Engineer: The target is a DUF2249 domain-containing protein from Actinomycetes. Target sequence: MNLPLVDASKGPSIPTLNASEIPHAVRHGAIHGALGTLNVGESMILIAPHDPLPLLKEVDQREESFTREYLKKEPKEVHIKFTRTA
The starting binder is a nanobody, numbered sequentially along the chain. Starting sequence: QVQLQESGGGLVQPGGSLRLSCTASESNSDTVYNGWYRQISGKERELVARIRIENGRTDYSDSVKGRFTITRDNTKNTVYLQMNSLKRGDTAVYYCNARLSTSVGPTNIWGQGTQVTVSS

Computed backbone of the complex, before any changes:
């Protein structure tokens, strides 16, 4: 089986978490748990059914620093790439 | 542009106390916490204390727990660091910090620093 013969600049595998697949009662805790696994320079993608502004403010209060980039931003579907920078 | 101004540094004997103040030039609803950091000569800047704006929760480095207290006066846009039982090892430049939440992630605003010297 071929493993990534990919350009390193594209990144072979960025973990993706779909918030809609997580029960609402534990959603923020699960997302924070996933962010906590990232080392500096690593990224993850969050898929959410809308722009998760309360969550984003929570992320900015963590000890780590995570920058973000919207890969897709539509009324019913947003994809946010978080990158740990510190 | 938010600017931070520290005051209250100085020379103090071991066992003494100082109170540092940090005033922001304006209120800023994007601020998520305020903090104090210090740089001991020859070392990297390190966290001393921080206070979260939303709920007032505080965090302290182990080296200062029980001796230092961070507080905030929202009406004056001012954060304080009460430093008790000072030791020679607390000698450093102390920097006020504000951490802001932006559309692309967090950013930090720093004051210019105030010197604290613990010496007999």
């Amino acid at each position: 089986m071929n493993l990534p013969l990919v350009d390193a600049s594209k990144g072979p595998s960025i973990p993706t978490l779909n918030a809609s697949e997580i029960p609402h009662a534990v959603r923020h805790g699960a997302i924070h748990g996933a962010l906590g696994t990232l080392n500096v320079g690593e990224s993850m993608i969050l898929i959410a059914p809308h722009d998760p502004l309360p969550l984003l403010k929570e992320v900015d209060q963590r000890e780590e620093s995570f920058t973000r980039e919207y890969l897709k931003k539509e009324p019913k579907e947003v994809h946010i790439k978080f990158t740990r920078t510190a | 542009q938010v600017q931070l101004q520290e005051s209250g540094g100085g020379l103090v004997q071991p066992g003494g106390s100082l109170r540092l103040s940090c005033t922001a030039s304006e209120s800023n609803s994007d601020t998520v916490y305020n903090g104090w950091y210090r740089q001991i000569s020859g070392k990297e800047r390190e966290l001393v204390a921080r206070i979260r704006i939303e709920n007032g929760r505080t965090d302290y480095s182990d080296s200062v727990k029980g001796r230092f207290t961070i507080t905030r006066d929202n009406t004056k846009n001012t954060v304080y660091l009460q430093m008790n039982s000072l030791k020679r090892g607390d000698t450093a430049v102390y920097y006020c910090n504000a951490r802001l939440s932006t559309s692309v992630g967090p950013t930090n605003i720093w004051g210019q620093g105030t010197q604290v010297t613990v010496s007999s």
Where does it sit?

Analyst: On a patch of the target built from helix residues H32, L53, L56, K57, E58, D60 and Q61, loop residues R62 and E63, and strand residues F66, T67, R68 and Y70. The binder reaches it with all three CDRs. In CDR1, V32 packs on K57 and Q61. In CDR2, R50 forms a salt bridge with E63, and R52 hydrogen-bonds to the backbone of Q61. In CDR3, R99 and S101 bond around D60, while T102, S103 and V104 use their backbones to hold R68. Every structure and every binding outcome we discuss is computed; none is measured.

Engineer: Claim: the variant with Y33F in CDR1, R52L in CDR2, and V104T and N108D in CDR3 binds the target about as well as the starting design. True or false?

Analyst: False; it is predicted to bind better, so all four substitutions enter the template. F33 now packs on the target's Q61, which Y33 only grazes. L52 gives up R52's hydrogen bond and packs on Q61 instead, while R50 gains a bond to that residue's backbone. T104 keeps the backbone pairing with R68, and D108 makes only slight contact with S65. Greasier side chains at 33 and 52 may suit the surface of Q61, but the four changes can't be credited separately.

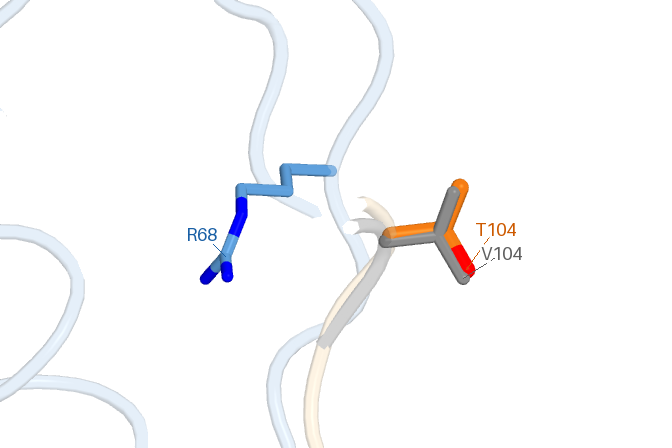
Close-up of V104T near the target's R68, with the old side chain in gray, the new one in orange and the target in blue. Each close-up shows one of several predicted models, with close polar atoms joined by dashes; the discussion ignores those that don't recur across predictions.

Engineer: Are V32Y in CDR1 and G105F in CDR3 favourable changes together?

Analyst: No, unfavourable: the predicted binding is far worse, and the template stays as it is. V32 is a compact side chain packed on K57 and Q61, and G105 lies lightly against D60, F66, T67 and R68. With both replaced, the model finds no pose it can trust. Two bulky aromatics may crowd places that fit small residues, though the pair doesn't show which one matters more.

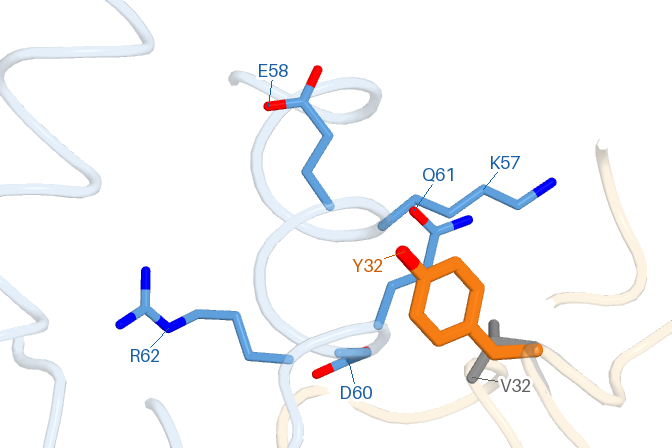
Close-up of V32Y laid onto the earlier design's pose, with target residues K57, E58, D60, Q61 and R62.

Engineer: Could you tell me whether S101R, S103W, T104W and P106Y, all in CDR3, improve the affinity for the target?

Analyst: Affinity is predicted to drop sharply, so none is kept. In the template, S101 bonds to D60, the backbones of S103 and T104 hold R68, and P106 packs on D60 and S65. The variant has no reliable pose in which to find those contacts. Four much larger side chains in one short loop probably can't fit against this surface, but the culprit can't be singled out.

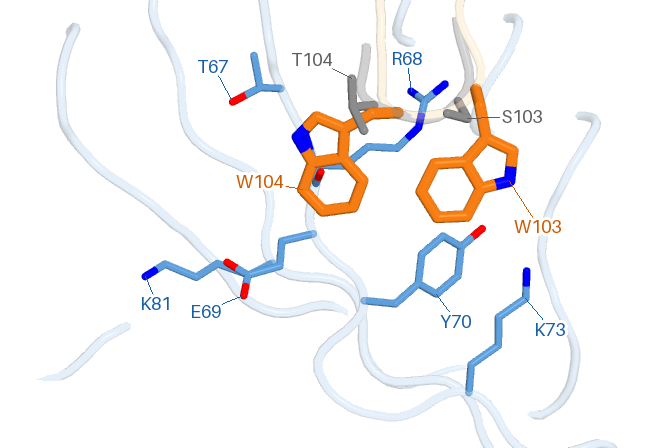
Close-up of S103W and T104W laid onto the earlier design's pose, with target residues T67, R68, E69, Y70, K73 and K81.

Engineer: How would I53A and E54D, neighbours in CDR2, change the binder's engagement with the target?

Analyst: They leave it essentially unchanged by prediction, and the template keeps I53 and E54. In this template I53 has no steady contact to lose. D54 keeps the hydrogen bond that E54 makes to Q61, plausibly because it carries the same charge on a side chain only slightly shorter.

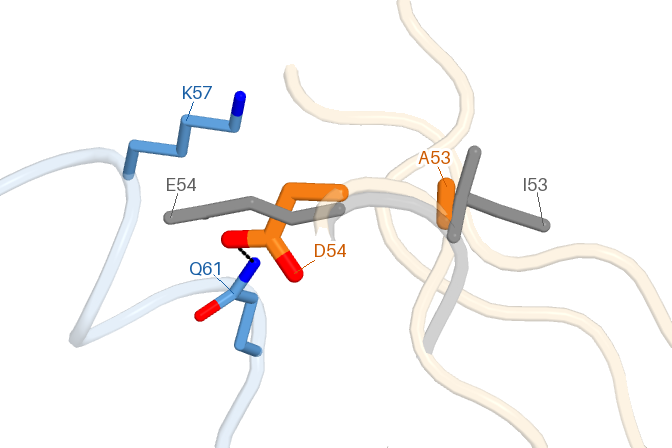
Close-up of I53A and E54D, with target residues K57 and Q61.

Engineer: How do R50T in CDR2 and G105D in CDR3 alter the interaction?

Analyst: It is diminished, with a large predicted loss, and both are dropped. R50 reaches the backbone of Q61 through its side chain; G105 rests lightly near D60 and R68. The modelled pose of the variant isn't dependable. Threonine is short and uncharged, so it probably can't replace R50's reach, although G105D may share the blame.

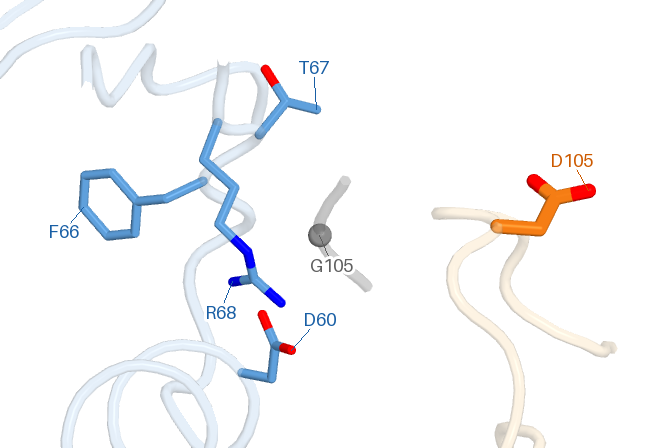
Close-up of G105D laid onto the earlier design's pose, with target residues D60, F66, T67 and R68.

Engineer: Quick one: do R50K and G105K make the binder bind better?

Analyst: No, the prediction is much worse binding, and the template holds. K50 still bonds to the backbone of Q61, so losing that contact isn't the explanation. The variant even gains bonds from S29 to K57 and from N34 and I51 to Q61, but V32 and F33 no longer pack on Q61, nor L47 on E63. K105 also brings a positive charge close to the target's R68, which may repel it.

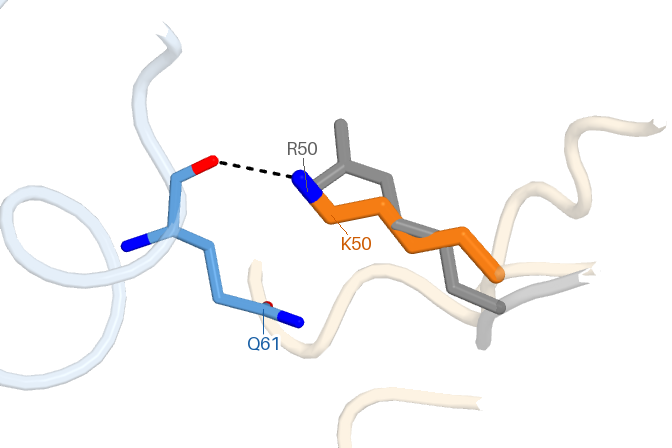
Close-up of R50K, with the old binder laid onto the new pose and target residue Q61.

Engineer: Claim: a variant with S103D and D108Q in CDR3 matches the template. True or false?

Analyst: False; it is predicted to bind far worse, and neither substitution is adopted. S103 holds R68 through its backbone, and D108 just touches S65. The variant's pose is too uncertain to read. On charge alone, an acid near R68 looks suitable, so the contacts don't explain this result.

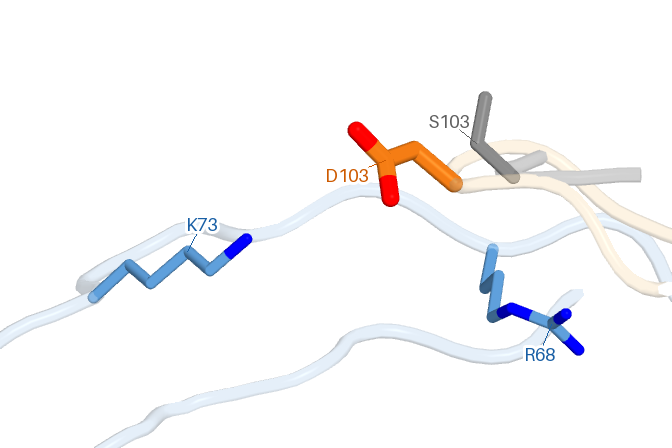
Close-up of S103D, with target residues R68 and K73.

Engineer: Would you call F33I in CDR1 and T107V in CDR3 favourable?

Analyst: Yes, favourable: the variant is predicted to bind better and becomes the template, with I33 and V107 carried forward. Locally this looks odd, since I33 touches Q61 less than F33 does and position 107 has no steady contact either way. But the binder shifts on the target. The backbone of S29 now bonds to K57, N34 bonds to Q61, and R50 forms a salt bridge with E63. V32 and E54 lose contacts with Q61, and L47 leaves E63. The opposite charges of R50 and E63 may account for part of the gain, which the two substitutions share.

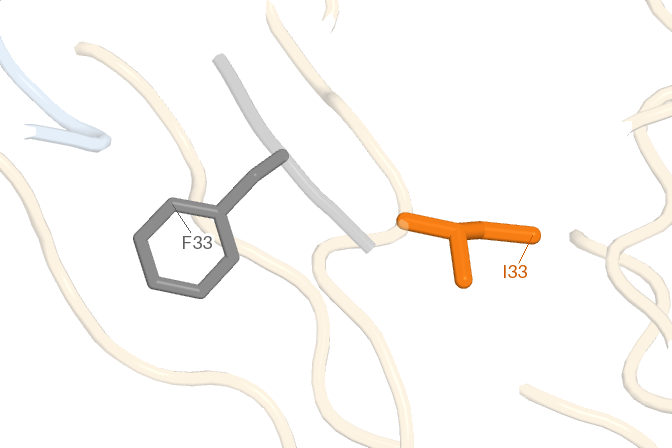
Close-up of F33I, with the old binder laid onto the new pose.

Engineer: Does affinity improve with N34D in CDR1, I53A and E54S in CDR2, and T104I in CDR3?

Analyst: No, the model expects a large drop, and the template is unchanged. In the shifted pose I53 does have a job: it packs on K57 and E58, and its backbone bonds to Q61. A53 has no steady contact. D34 loses N34's bond to Q61, I104 loses the backbone pairing with R68, and R50 loses both its contacts. Alanine probably offers too little greasy surface here, but four changes together leave the blame shared.

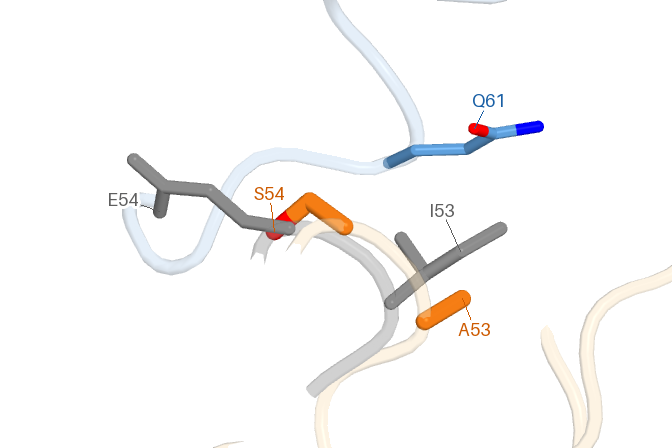
Close-up of I53A and E54S, with the old binder laid onto the new pose and target residue Q61.

Engineer: What would N34T in CDR1 and S103N in CDR3 do to engagement?

Analyst: They weaken it greatly in the prediction, so N34 and S103 remain. N34 hydrogen-bonds to Q61, and S103 now packs on Y70. The variant settles into no trustworthy pose. Threonine lacks asparagine's amide, which may leave Q61 without its partner, but S103N could contribute as well.

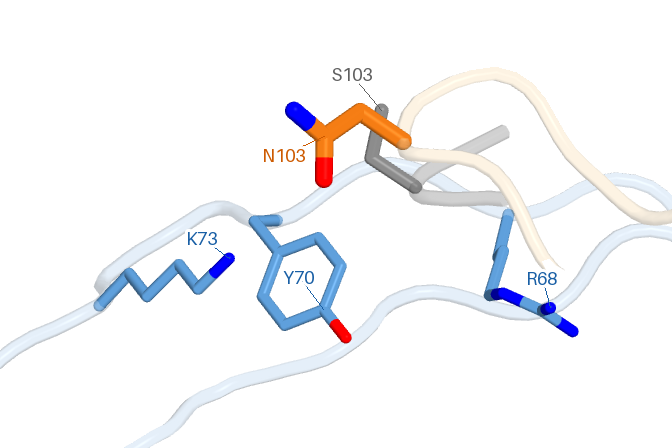
Close-up of S103N laid onto the earlier design's pose, with target residues R68, Y70 and K73.

Engineer: And the interaction with D30K in CDR1, L52M and E54R in CDR2, and T102H in CDR3?

Analyst: It is strongly diminished, as modelled, and all four are discarded. K30 loses D30's light touch on L53 and K57. M52 packs on E63 instead of Q61, and R50 loses its bond to the backbone of Q61. H102 still holds R68 through its backbone. Both K30 and R54 add positive charge near a target surface that already has K57 and R62, so repulsion is a plausible cause.

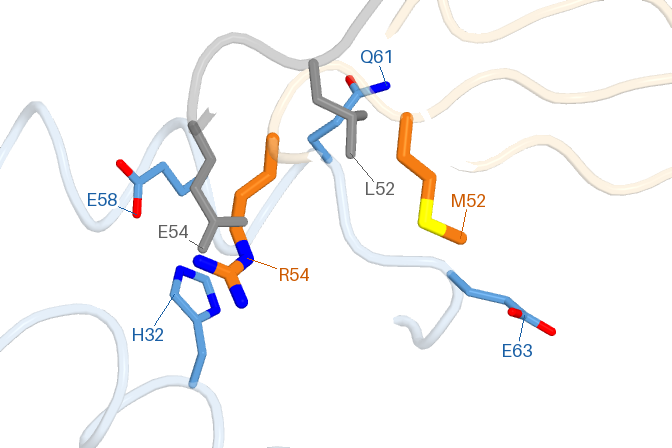
Close-up of L52M and E54R, with target residues H32, E58, Q61 and E63.

Engineer: Does binding go up with T31I in CDR1, L52M and D59Y in CDR2, and G105L in CDR3?

Analyst: No, it is predicted to fall a long way, and the template stands. M52 still packs on Q61, L105 gains packing on T67, and Y59 removes a negative charge that sits close to E63. Against that, I53 moves off K57 and onto Q61, and I31 loses a faint touch on K57. Those contacts don't account for so large a loss.

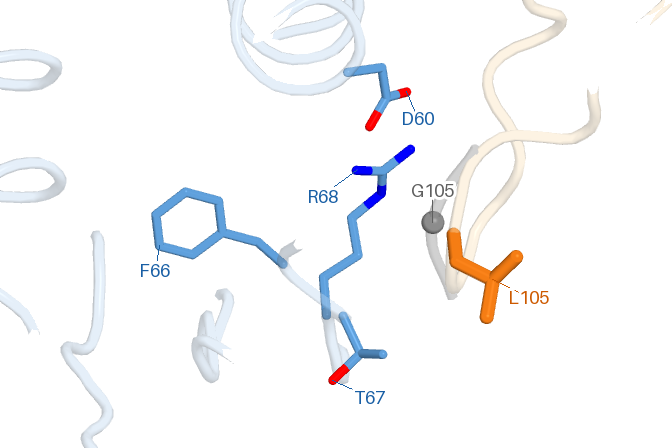
Close-up of G105L, with target residues D60, F66, T67 and R68.

Engineer: Claim: D30N in CDR1, I53A and E54D in CDR2, and S103D in CDR3 leave binding level with the template. True or false?

Analyst: False; the predicted binding is far worse, and nothing carries over. D103 does well locally, adding a salt bridge with K73 and a backbone bond to R68 while still packing on Y70. Elsewhere, A53 merely brushes Q61, D54 has no steady contact, and R50 and I51 lose their bonds to Q61. One new charge pair probably can't repay the losses across CDR2.

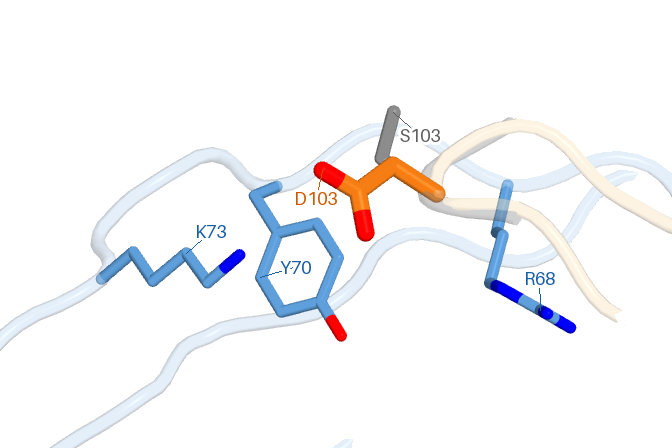
Close-up of S103D, with target residues R68, Y70 and K73.

Engineer: Are S29F in CDR1, I51K and L52R in CDR2, and T104S in CDR3 a favourable set?

Analyst: Unfavourable, by a wide predicted margin, so the template keeps its residues. S29 and I51 bond through their backbones to K57 and Q61, L52 packs on Q61, and T104 pairs with R68. No confident arrangement replaces these. K51 and R52 put two positive charges where greasy side chains sit, a likely but unproven cause.

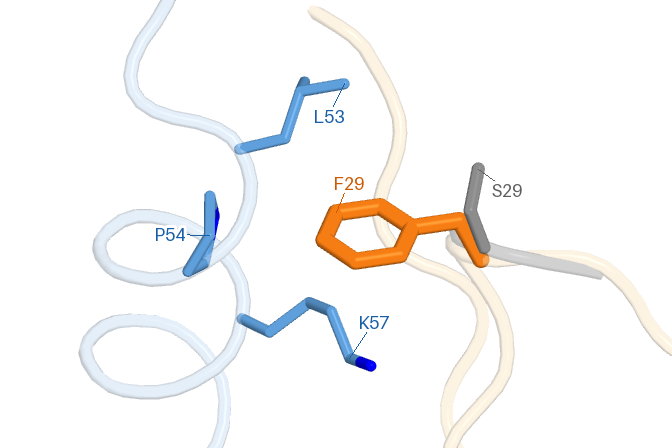
Close-up of S29F, with target residues L53, P54 and K57.

Engineer: Does S29I in CDR1 with R99S in CDR3 improve affinity?

Analyst: No, affinity is predicted to fall heavily, and both substitutions are left out. S29 gives its backbone bond to K57, and R99 reaches the backbone of D60 with its long side chain. The variant's pose can't be relied on. Serine is probably too short to make R99's contact, though S29I isn't cleared.

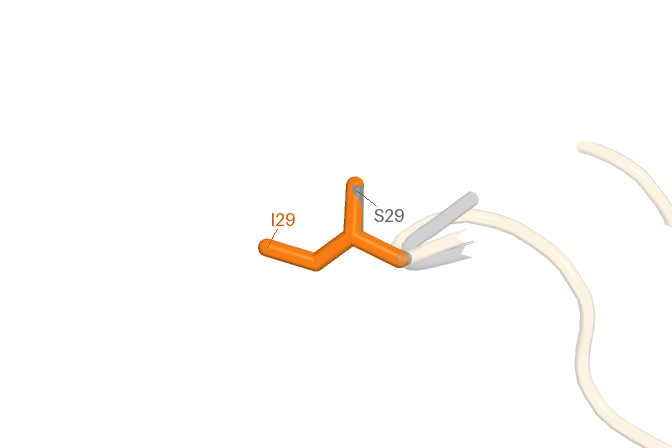
Close-up of S29I laid onto the earlier design's pose.

Engineer: How do R50N and I53D, both in CDR2, affect engagement?

Analyst: They weaken it severely, according to the model, and the template doesn't change. R50 holds the backbone of Q61 and the acid of E63; I53 packs on K57 and E58. No clear pose survives the pair. Asparagine has no charge to offer E63, which may be costly, but aspartate also replaces a greasy residue.

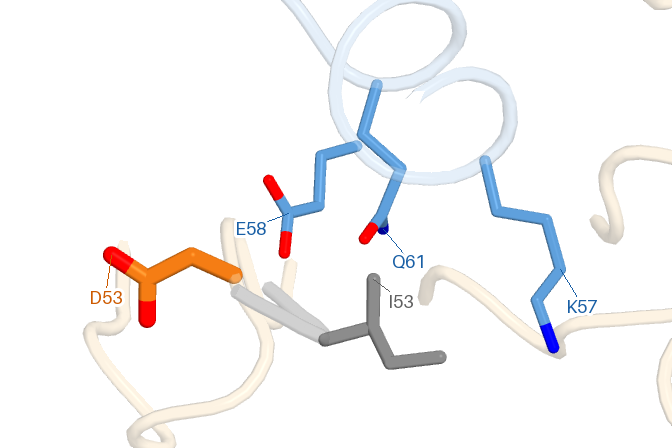
Close-up of I53D laid onto the earlier design's pose, with target residues K57, E58 and Q61.

Engineer: What about S29T in CDR1, I51V in CDR2, and R99A and P106R in CDR3?

Analyst: The interaction is diminished, a plain predicted loss, and the template is retained. T29 and V51 keep their backbone bonds to K57 and Q61. A99 loses R99's bond to the backbone of D60, yet R106 bonds to the backbones of D60, R62 and E64 and to S65. S103 comes away from Y70. With more bonds gained than lost in CDR3, the contacts don't explain the decline.

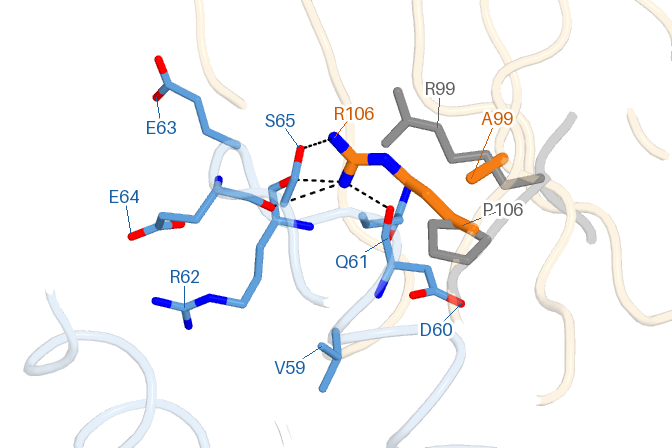
Close-up of R99A and P106R, with target residues V59, D60, Q61, R62, E63, E64 and S65.

Engineer: Do I53T in CDR2 and S101W in CDR3 help the binder?

Analyst: No, much worse binding is predicted, and neither is accepted. I53 packs on K57 and E58, and S101 hydrogen-bonds to D60. The variant yields no pose worth trusting. Tryptophan is far bulkier than serine and may not fit beside D60, while threonine offers less greasy surface than isoleucine; the two effects can't be separated.

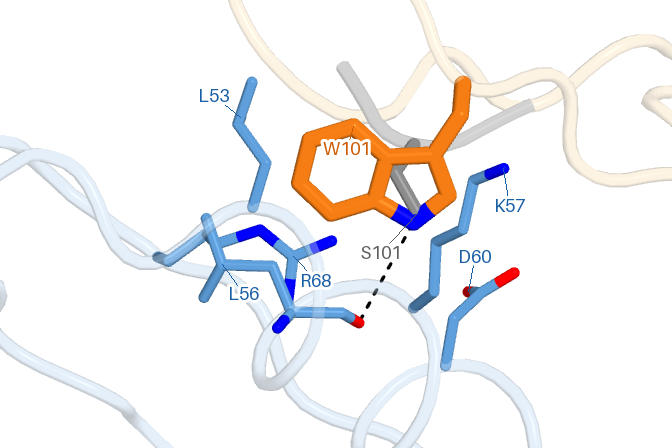
Close-up of S101W, with target residues L53, L56, K57, D60 and R68.

Engineer: Which design is best overall?

Analyst: The template formed by F33I and T107V on top of the first set of substitutions. Relative to the start it carries Y33I, R52L, V104T, T107V and N108D, and it is predicted to bind far better. Final sequence: QVQLQESGGGLVQPGGSLRLSCTASESNSDTVINGWYRQISGKERELVARILIENGRTDYSDSVKGRFTITRDNTKNTVYLQMNSLKRGDTAVYYCNARLSTSTGPVDIWGQGTQVTVSS

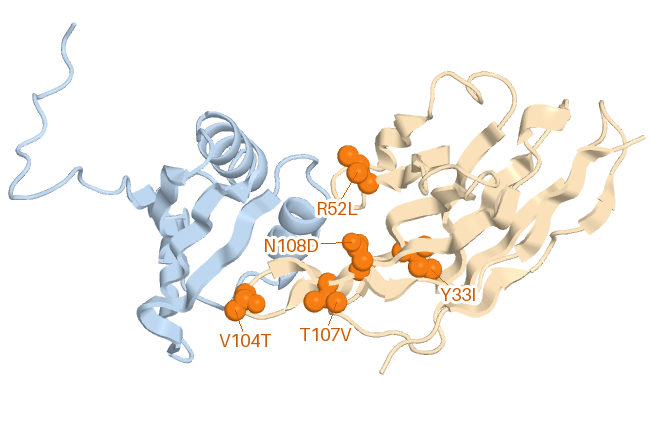
The whole final complex, with the target in pale blue, the binder in pale orange and the side chains that differ from the start as orange spheres.

Engineer: So what does this target want from a binder?

Analyst: The predictions favor a positive, long-reaching residue at 50, where arginine meets both the backbone of Q61 and the acid of E63. Lysine keeps the first contact, yet its variant still fails in the model, alongside G105K. They also favor greasy, mid-sized side chains at 52 and 53, against Q61, K57 and E58. Position 53 matters by context: alanine is tolerated before the binder shifts, but every later variant that replaces I53 is predicted to be far worse.

N34 looks worth keeping for Q61, and R99 for the backbone of D60. Small residues suit 101 and 103, beside D60 and Y70, and 105 seems best left as glycine. Threonine at 104 pairs with R68 through its backbone, as do the backbones of S29 with K57 and I51 with Q61, so the loops' shape counts as well as their side chains.

What to avoid is bulk in CDR3, extra positive charge near K57 and R62, and trading several CDR2 contacts for one new salt bridge. Most of these lessons come from combined substitutions, so they are leads to test one at a time.